# Shaping an antibody interface with ThiS

The starting design is an antibody Fv that sits across a loop and the C-terminal tail of the sulfur carrier protein ThiS from Natrialbaceae.

Target sequence: MQVTCELYGPLREAAGGKSHDREVDADATVGDVFKSLADESPELEQLLFDDDGFSESVTVMQNGRNVVFEDGPETPVADGDVLAASPPAEGG

Starting design: VH: QITLKESGPTLVKPTQTLTLTCTVSGFELSKQTVNWIRQPPGKALEWLGVINSKGNARYNAAFMSRLTITKDNSKNQVVLTMNNMDPVDTATYYCARFGGPDSPNAFDYWGQGTLVTVSS VL: DIQMTQSPSSLSASVGDRVTITCKASQDVSKELAWYQQKPGKAPKLLIYDASKRHTGVPDRFSGSGYGTDFTFTISSLQPEDIATYFCQQLFWTPATFGQGTKLEIK

Every structure and outcome here is a computed prediction, with no laboratory measurement behind it. Binder residues carry H: or L: for the heavy or light chain, and target residues have no prefix. Numbering is sequential along each chain.

The target's Phe69 lies among H:Thr33, H:Trp47, H:Phe98, H:Phe107 and L:Leu91. To either side, CDR-H2 meets Val68 and Asp71, and the CDR-H3 backbone hydrogen bonds to Arg65. The light chain reaches Thr59, Met61, Asn66 and the tail from Pro87 to Glu90. Each design below is made from, and compared with, the best so far, called the parent.

## CDR-H2 and the surroundings of Phe69

The first design swaps H:Lys54, which rests against Asp71, to Ser. Predicted binding is weaker, and the parent stays. The serine's backbone hydrogen bonds to Asp71, but this apparently does not make up for losing a long, positive side chain beside an acidic patch.

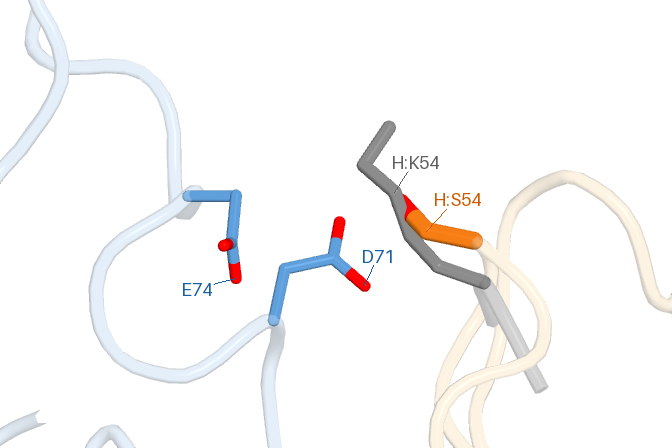
H:Lys54 to Ser near Asp71 and Glu74, with the old side chain gray, the new one orange and target residues blue. These views use one predicted model apiece and draw its polar contacts as dashes; a bond that most other predictions lack is treated as absent in the text.

The next design pairs H:Asn52 to Trp with L:Thr94 to Ala. The asparagine contacts Asp71, while the threonine only grazes Asn66 and Val68. Predicted binding is stronger, and this becomes the parent.

The tryptophan spreads over Val68, Asp71, Gly72 and Pro73 and hydrogen bonds to the Val68 backbone. The alanine makes only glancing contact. Nearby, H:Lys54 shifts to Glu74, and H:Thr33 loses its packing against Phe69 and Glu70. A broad ring covering the loop is a plausible source of the gain, though the swaps are not tested separately.

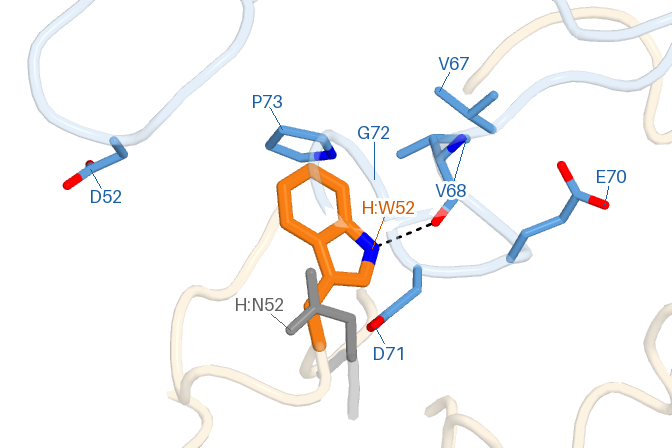
H:Asn52 to Trp beside Val68, Asp71, Gly72 and Pro73, with the old binder laid onto the new pose.

In CDR-H3, H:Phe98 touches Phe69 and Glu70 and is swapped to Met. The result is much stronger predicted binding, and the swap is carried forward. Methionine keeps only the Phe69 contact, while H:Trp47 and L:Ala94 settle against Val68 and H:Pro104 replaces H:Asn105 against Arg65. A flexible hydrophobic chain may fit around Phe69 better than a rigid ring, letting its neighbors close in.

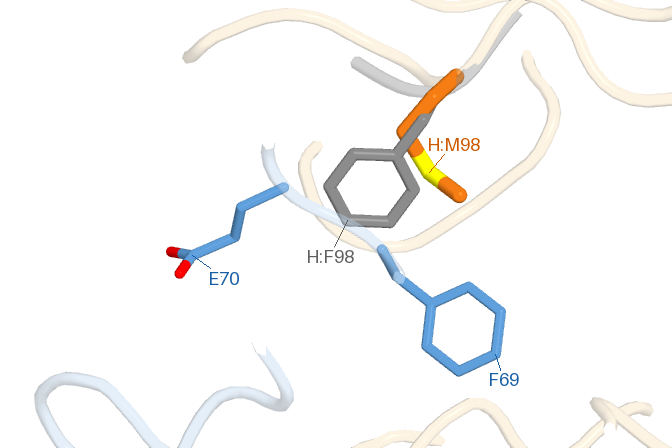
H:Phe98 to Met beside Phe69 and Glu70.

## CDR-L3 and the charged rim

Two swaps in CDR-L3 follow, L:Phe92 to Gly and L:Pro95 to Tyr. The phenylalanine lies on Met61 and bonds through its backbone to Asn66, and the proline brushes Phe69. Predicted binding is much weaker, so both are dropped. No reliable bound arrangement emerges. Adding a glycine while removing a proline could loosen the loop, and Met61 would lose its cover.

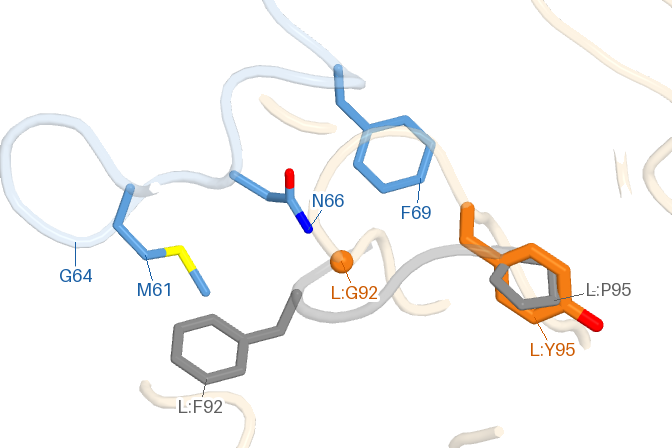
L:Phe92 to Gly and L:Pro95 to Tyr, laid onto the parent's pose near Met61, Asn66 and Phe69.

Another design combines H:Trp52 to Asn, H:Ser53 to Thr, L:Glu32 to Arg and L:Trp93 to Tyr. In the parent, H:Trp52 covers the target loop, H:Ser53 hydrogen bonds to Asp71, L:Glu32 forms a salt bridge with Arg65, and L:Trp93 spans Thr59, Pro88 and Ala89. The combination is predicted to bind far more weakly and is set aside.

The threonine preserves the bonds to Asp71, but the asparagine reaches only Asp71 and the tyrosine only Thr59. The arginine bonds to the backbone of Asn63 and Gly64, yet puts positive charge beside Arg65. Lost packing and repulsion probably both contribute.

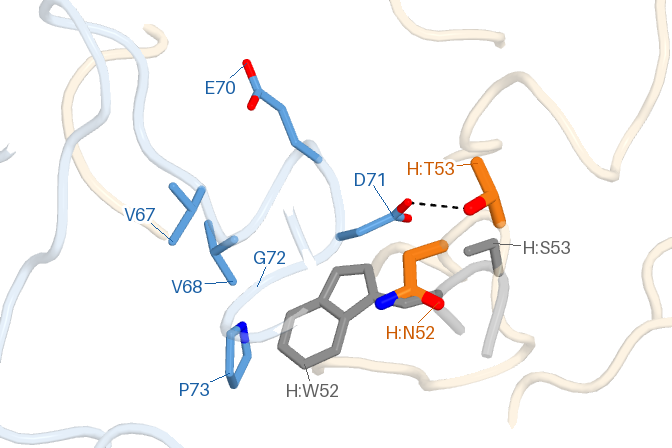
H:Trp52 to Asn and H:Ser53 to Thr near Val68, Asp71 and Pro73.

H:Ser53 to Asp comes together with L:Asp50 to Lys, L:Leu91 to Gly and L:Ala96 to Gly. The serine bonds to Asp71, L:Asp50 pairs with Arg65, and the leucine and alanine flank Phe69. Predicted binding falls sharply, leaving the parent in place. The complex is too uncertain to read contacts from, but the swaps would set like charges against Asp71 and Arg65 and strip packing from Phe69.

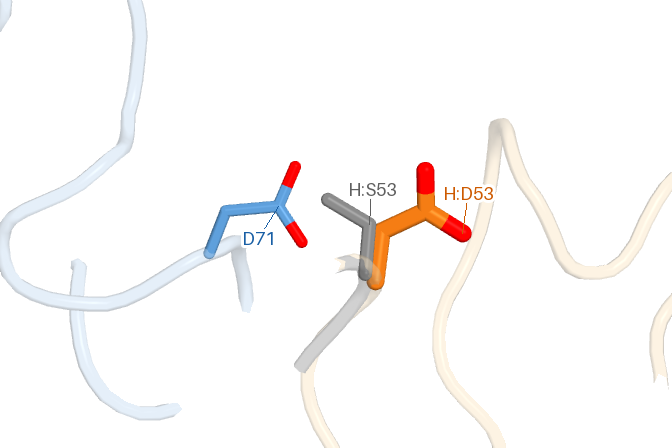
H:Ser53 to Asp beside Asp71.

The next pair is H:Arg58 to Lys and L:Trp93 to Ser. The arginine leans on Glu56 and Val68, and the tryptophan bridges Thr59 and the tail. Predicted binding is weaker, and neither is kept. Lysine retains the arginine's contacts and adds a salt bridge to Glu56, whereas serine merely skims Asn66 and Phe69. Loss of the large ring is therefore the likelier cause.

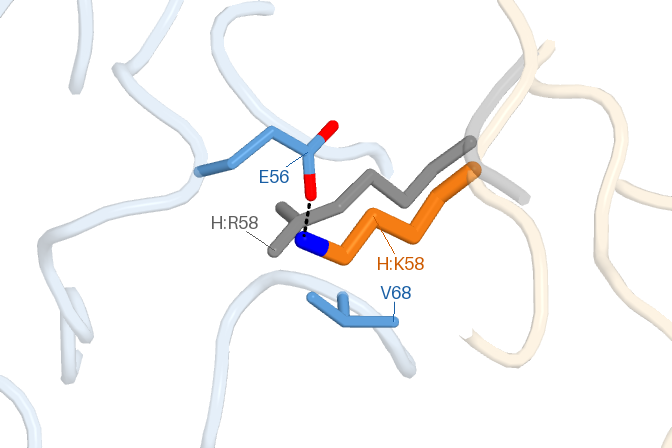
H:Arg58 to Lys beside Glu56 and Val68.

A further design takes H:Ser53 to Lys, H:Lys54 to Gly, L:Asp50 to Ser and L:Ala96 to Val. The old residues contact Asp71, Glu74, Arg65 and Phe69, respectively. With much weaker predicted binding, it is discarded. The antibody cannot be placed with confidence. Losing a salt bridge to Arg65 or crowding Phe69 could matter, but no single swap can be blamed.

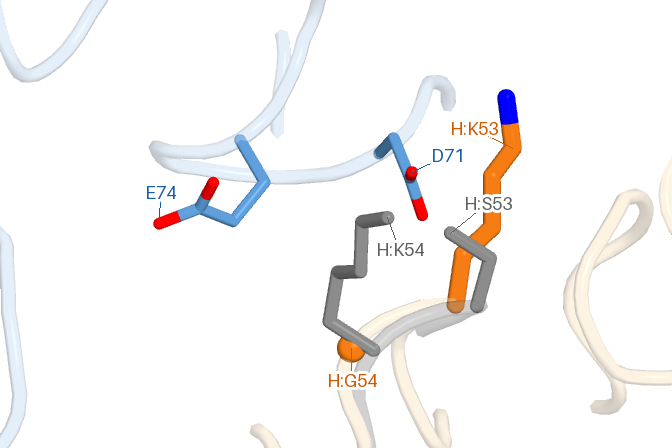
H:Ser53 to Lys and H:Lys54 to Gly, laid onto the parent's pose near Asp71 and Glu74.

H:Ser53 to Thr now accompanies L:Phe92 to His. The serine bonds to Asp71, and the phenylalanine meets Met61 and Asn66. Predicted binding is about the same, so the parent stands. Both replacements preserve these contacts, with threonine also nestling against Asp71 and histidine bonding to the Gly64 backbone. Each seems to do its predecessor's job, and the extra contacts bring no evident gain.

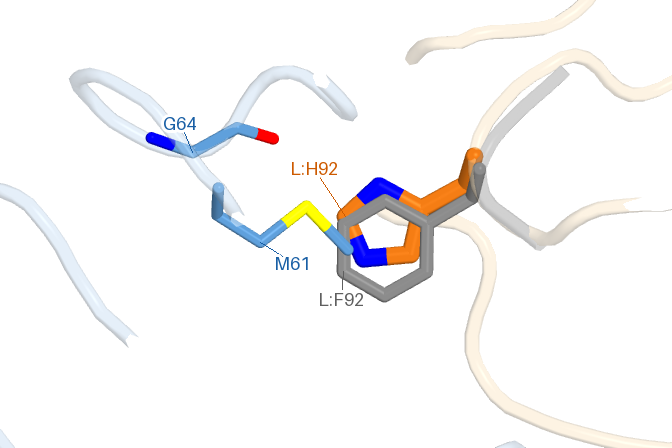
L:Phe92 to His beside Met61 and Gly64.

## The tryptophans facing the loop and tail

One design joins H:Trp52 to Arg with L:Gln27 to Tyr. The tryptophan covers Val68 and Asp71 to Pro73, while the glutamine touches Ala89 and bonds to the Glu90 backbone. Predicted binding is far weaker, and the parent remains. Arginine bonds to the backbone of Val68 and Glu70 but leaves Gly72 and Pro73 uncovered. Tyrosine keeps only the Ala89 contact, and the salt bridge from L:Glu32 to Arg65 disappears. Any of these losses could contribute.

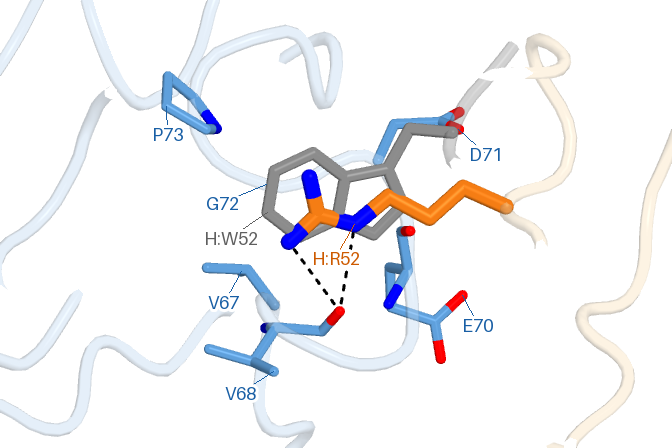
H:Trp52 to Arg near Val68, Glu70, Asp71 and Pro73.

H:Trp52 to Arg is then made alone, over the same loop. It too gives much weaker predicted binding and is dropped, this time without a dependable pose. This swap is thus damaging by itself. Although the loop is acidic, it appears to need a broad, flat partner here more than an opposite charge.

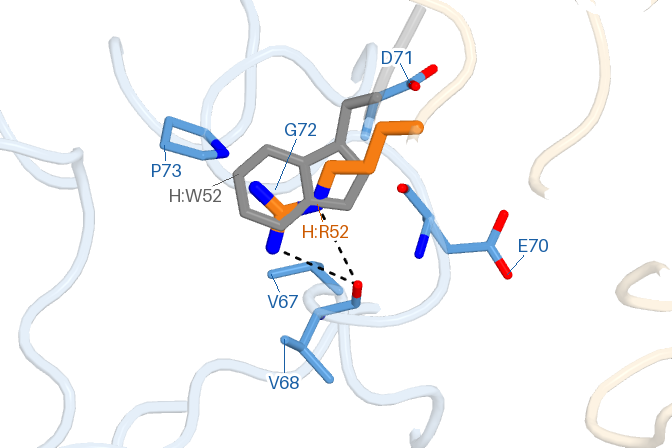
H:Trp52 to Arg beside Val68 and the stretch from Glu70 to Pro73.

In CDR-L3, L:Leu91 to Phe is combined with L:Trp93 to Leu. The leucine borders Phe69, and the tryptophan lies across Thr59, Pro88 and Ala89. Binding is predicted to be much weaker, and the pair is rejected. No trustworthy complex is available, but a larger residue may crowd Phe69 while a smaller one falls short of the tail.

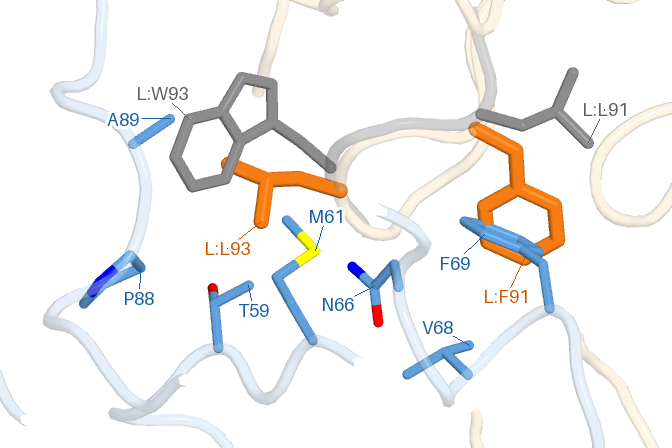
L:Leu91 to Phe and L:Trp93 to Leu, laid onto the parent's pose near Thr59, Phe69, Pro88 and Ala89.

## Around Arg65, Val68 and Phe69

L:Glu32, which lies along Arg65 and forms a salt bridge with it, is swapped to Asp. Predicted binding is essentially unchanged, and the parent is retained. The shorter acid keeps the salt bridge, although both it and H:Pro104 lose their packing against Arg65. Charge seems to matter more than length here.

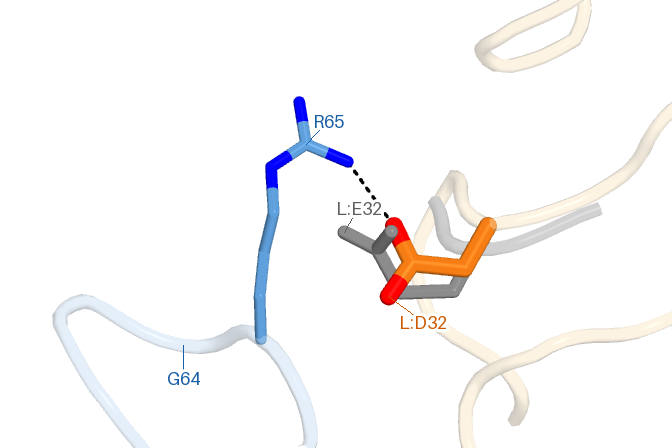
L:Glu32 to Asp beside Gly64 and Arg65.

The following design brings together H:Thr33 to Gln, H:Asn105 to Phe, L:Glu32 to Asp and L:Phe92 to His. The threonine hardly reaches Glu70 and Asp71, and the asparagine only brushes Arg65 and Phe69. L:Glu32 pairs with Arg65, and L:Phe92 meets Met61 and Asn66. Predicted binding comes out stronger, making this the new parent.

H:Gln33 bonds to the backbone of Val68 and Glu70 and touches Phe69, while H:Phe105 lies against Arg65 and Phe69. The light-chain replacements keep their partners. Since those two appeared earlier in neutral designs, the gain probably comes from the larger heavy-chain residues filling gaps, though neither is tested alone.

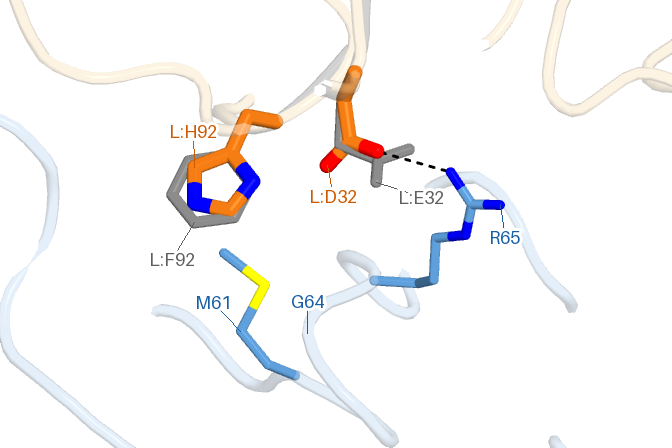
L:Phe92 to His and L:Glu32 to Asp near Met61, Gly64 and Arg65.

L:Ala94, which sits against Val68, is swapped to Tyr. Much weaker predicted binding follows, and alanine stays. The bound arrangement is uncertain, but a site that accommodates threonine or alanine probably lacks room for an aromatic ring.

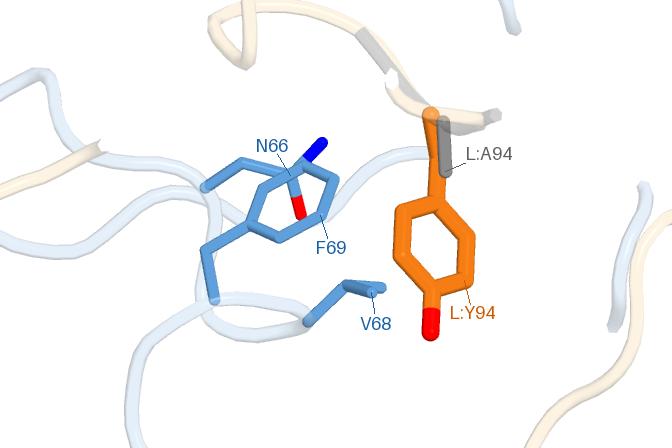
L:Ala94 to Tyr, laid onto the parent's pose near Asn66, Val68 and Phe69.

H:Ser53 to Arg and H:Phe105 to Arg replace a hydrogen-bonding partner of Asp71 and the ring against Arg65 and Phe69. Predicted binding is weaker, so the parent holds. H:Arg53 trades the hydrogen bonds for a salt bridge to Asp71. H:Arg105 pairs with Glu70, but loses Phe69 and sits close to the positive Arg65. The new salt bridges apparently do not repay those costs.

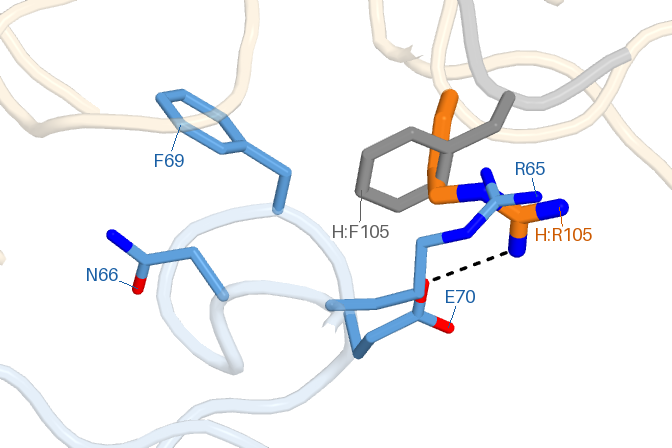
H:Phe105 to Arg among Arg65, Asn66, Phe69 and Glu70.

H:Val50, in faint contact with Val68, is swapped to Ile. Predicted binding stays about level, and valine is kept. Isoleucine only grazes Val68 and Phe69, while H:Gln33 exchanges its bond to Val68 for one to Asp71. The extra carbon seems to add little useful packing.

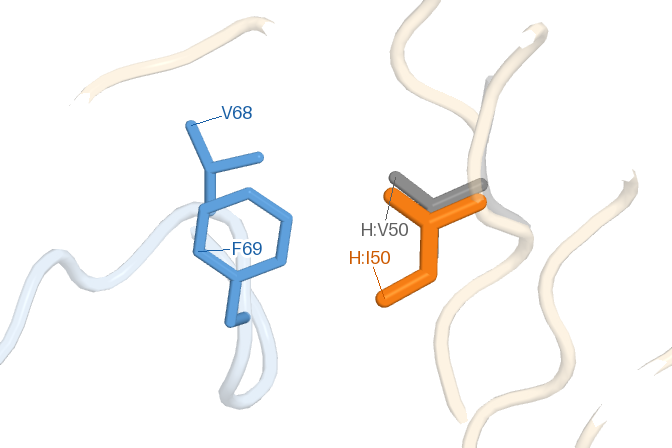
H:Val50 to Ile beside Val68 and Phe69.

## The whole interface

The best design overall carries H:Thr33 to Gln, H:Asn52 to Trp, H:Phe98 to Met, H:Asn105 to Phe, L:Glu32 to Asp, L:Phe92 to His and L:Thr94 to Ala. Its predicted binding is much stronger than the starting design's, and its interface is modelled with confidence.

Final design: VH: QITLKESGPTLVKPTQTLTLTCTVSGFELSKQQVNWIRQPPGKALEWLGVIWSKGNARYNAAFMSRLTITKDNSKNQVVLTMNNMDPVDTATYYCARMGGPDSPFAFDYWGQGTLVTVSS VL: DIQMTQSPSSLSASVGDRVTITCKASQDVSKDLAWYQQKPGKAPKLLIYDASKRHTGVPDRFSGSGYGTDFTFTISSLQPEDIATYFCQQLHWAPATFGQGTKLEIK

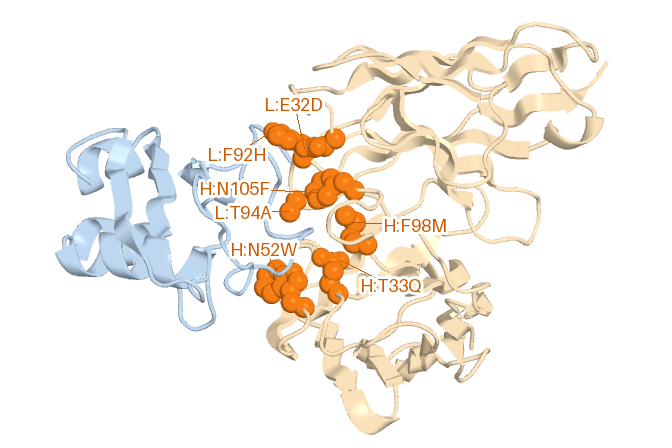
The final complex, with the target pale blue, the binder pale orange and the side chains that differ from the start as orange spheres.

The predictions favor a snug enclosure for Val68 and Phe69, with flexible methionine at H:98, an aromatic ring at H:105, leucine at L:91 and small residues at L:94 and L:96. Along the rest of the loop, they favor tryptophan at H:52, glutamine at H:33 to reach the backbone, a small hydroxyl side chain at H:53 for Asp71, and lysine at H:54. Arg65 is best met by acids at L:32 and L:50, Met61 by a ring at L:92, and Thr59 and the tail by tryptophan at L:93.

They disfavor replacing either of these tryptophans, adding bulk at L:94, and combinations that put glycine into CDR-L3 or more positive charge beside Arg65. On this surface, a new salt bridge or hydrogen bond is not expected to make up for lost packing.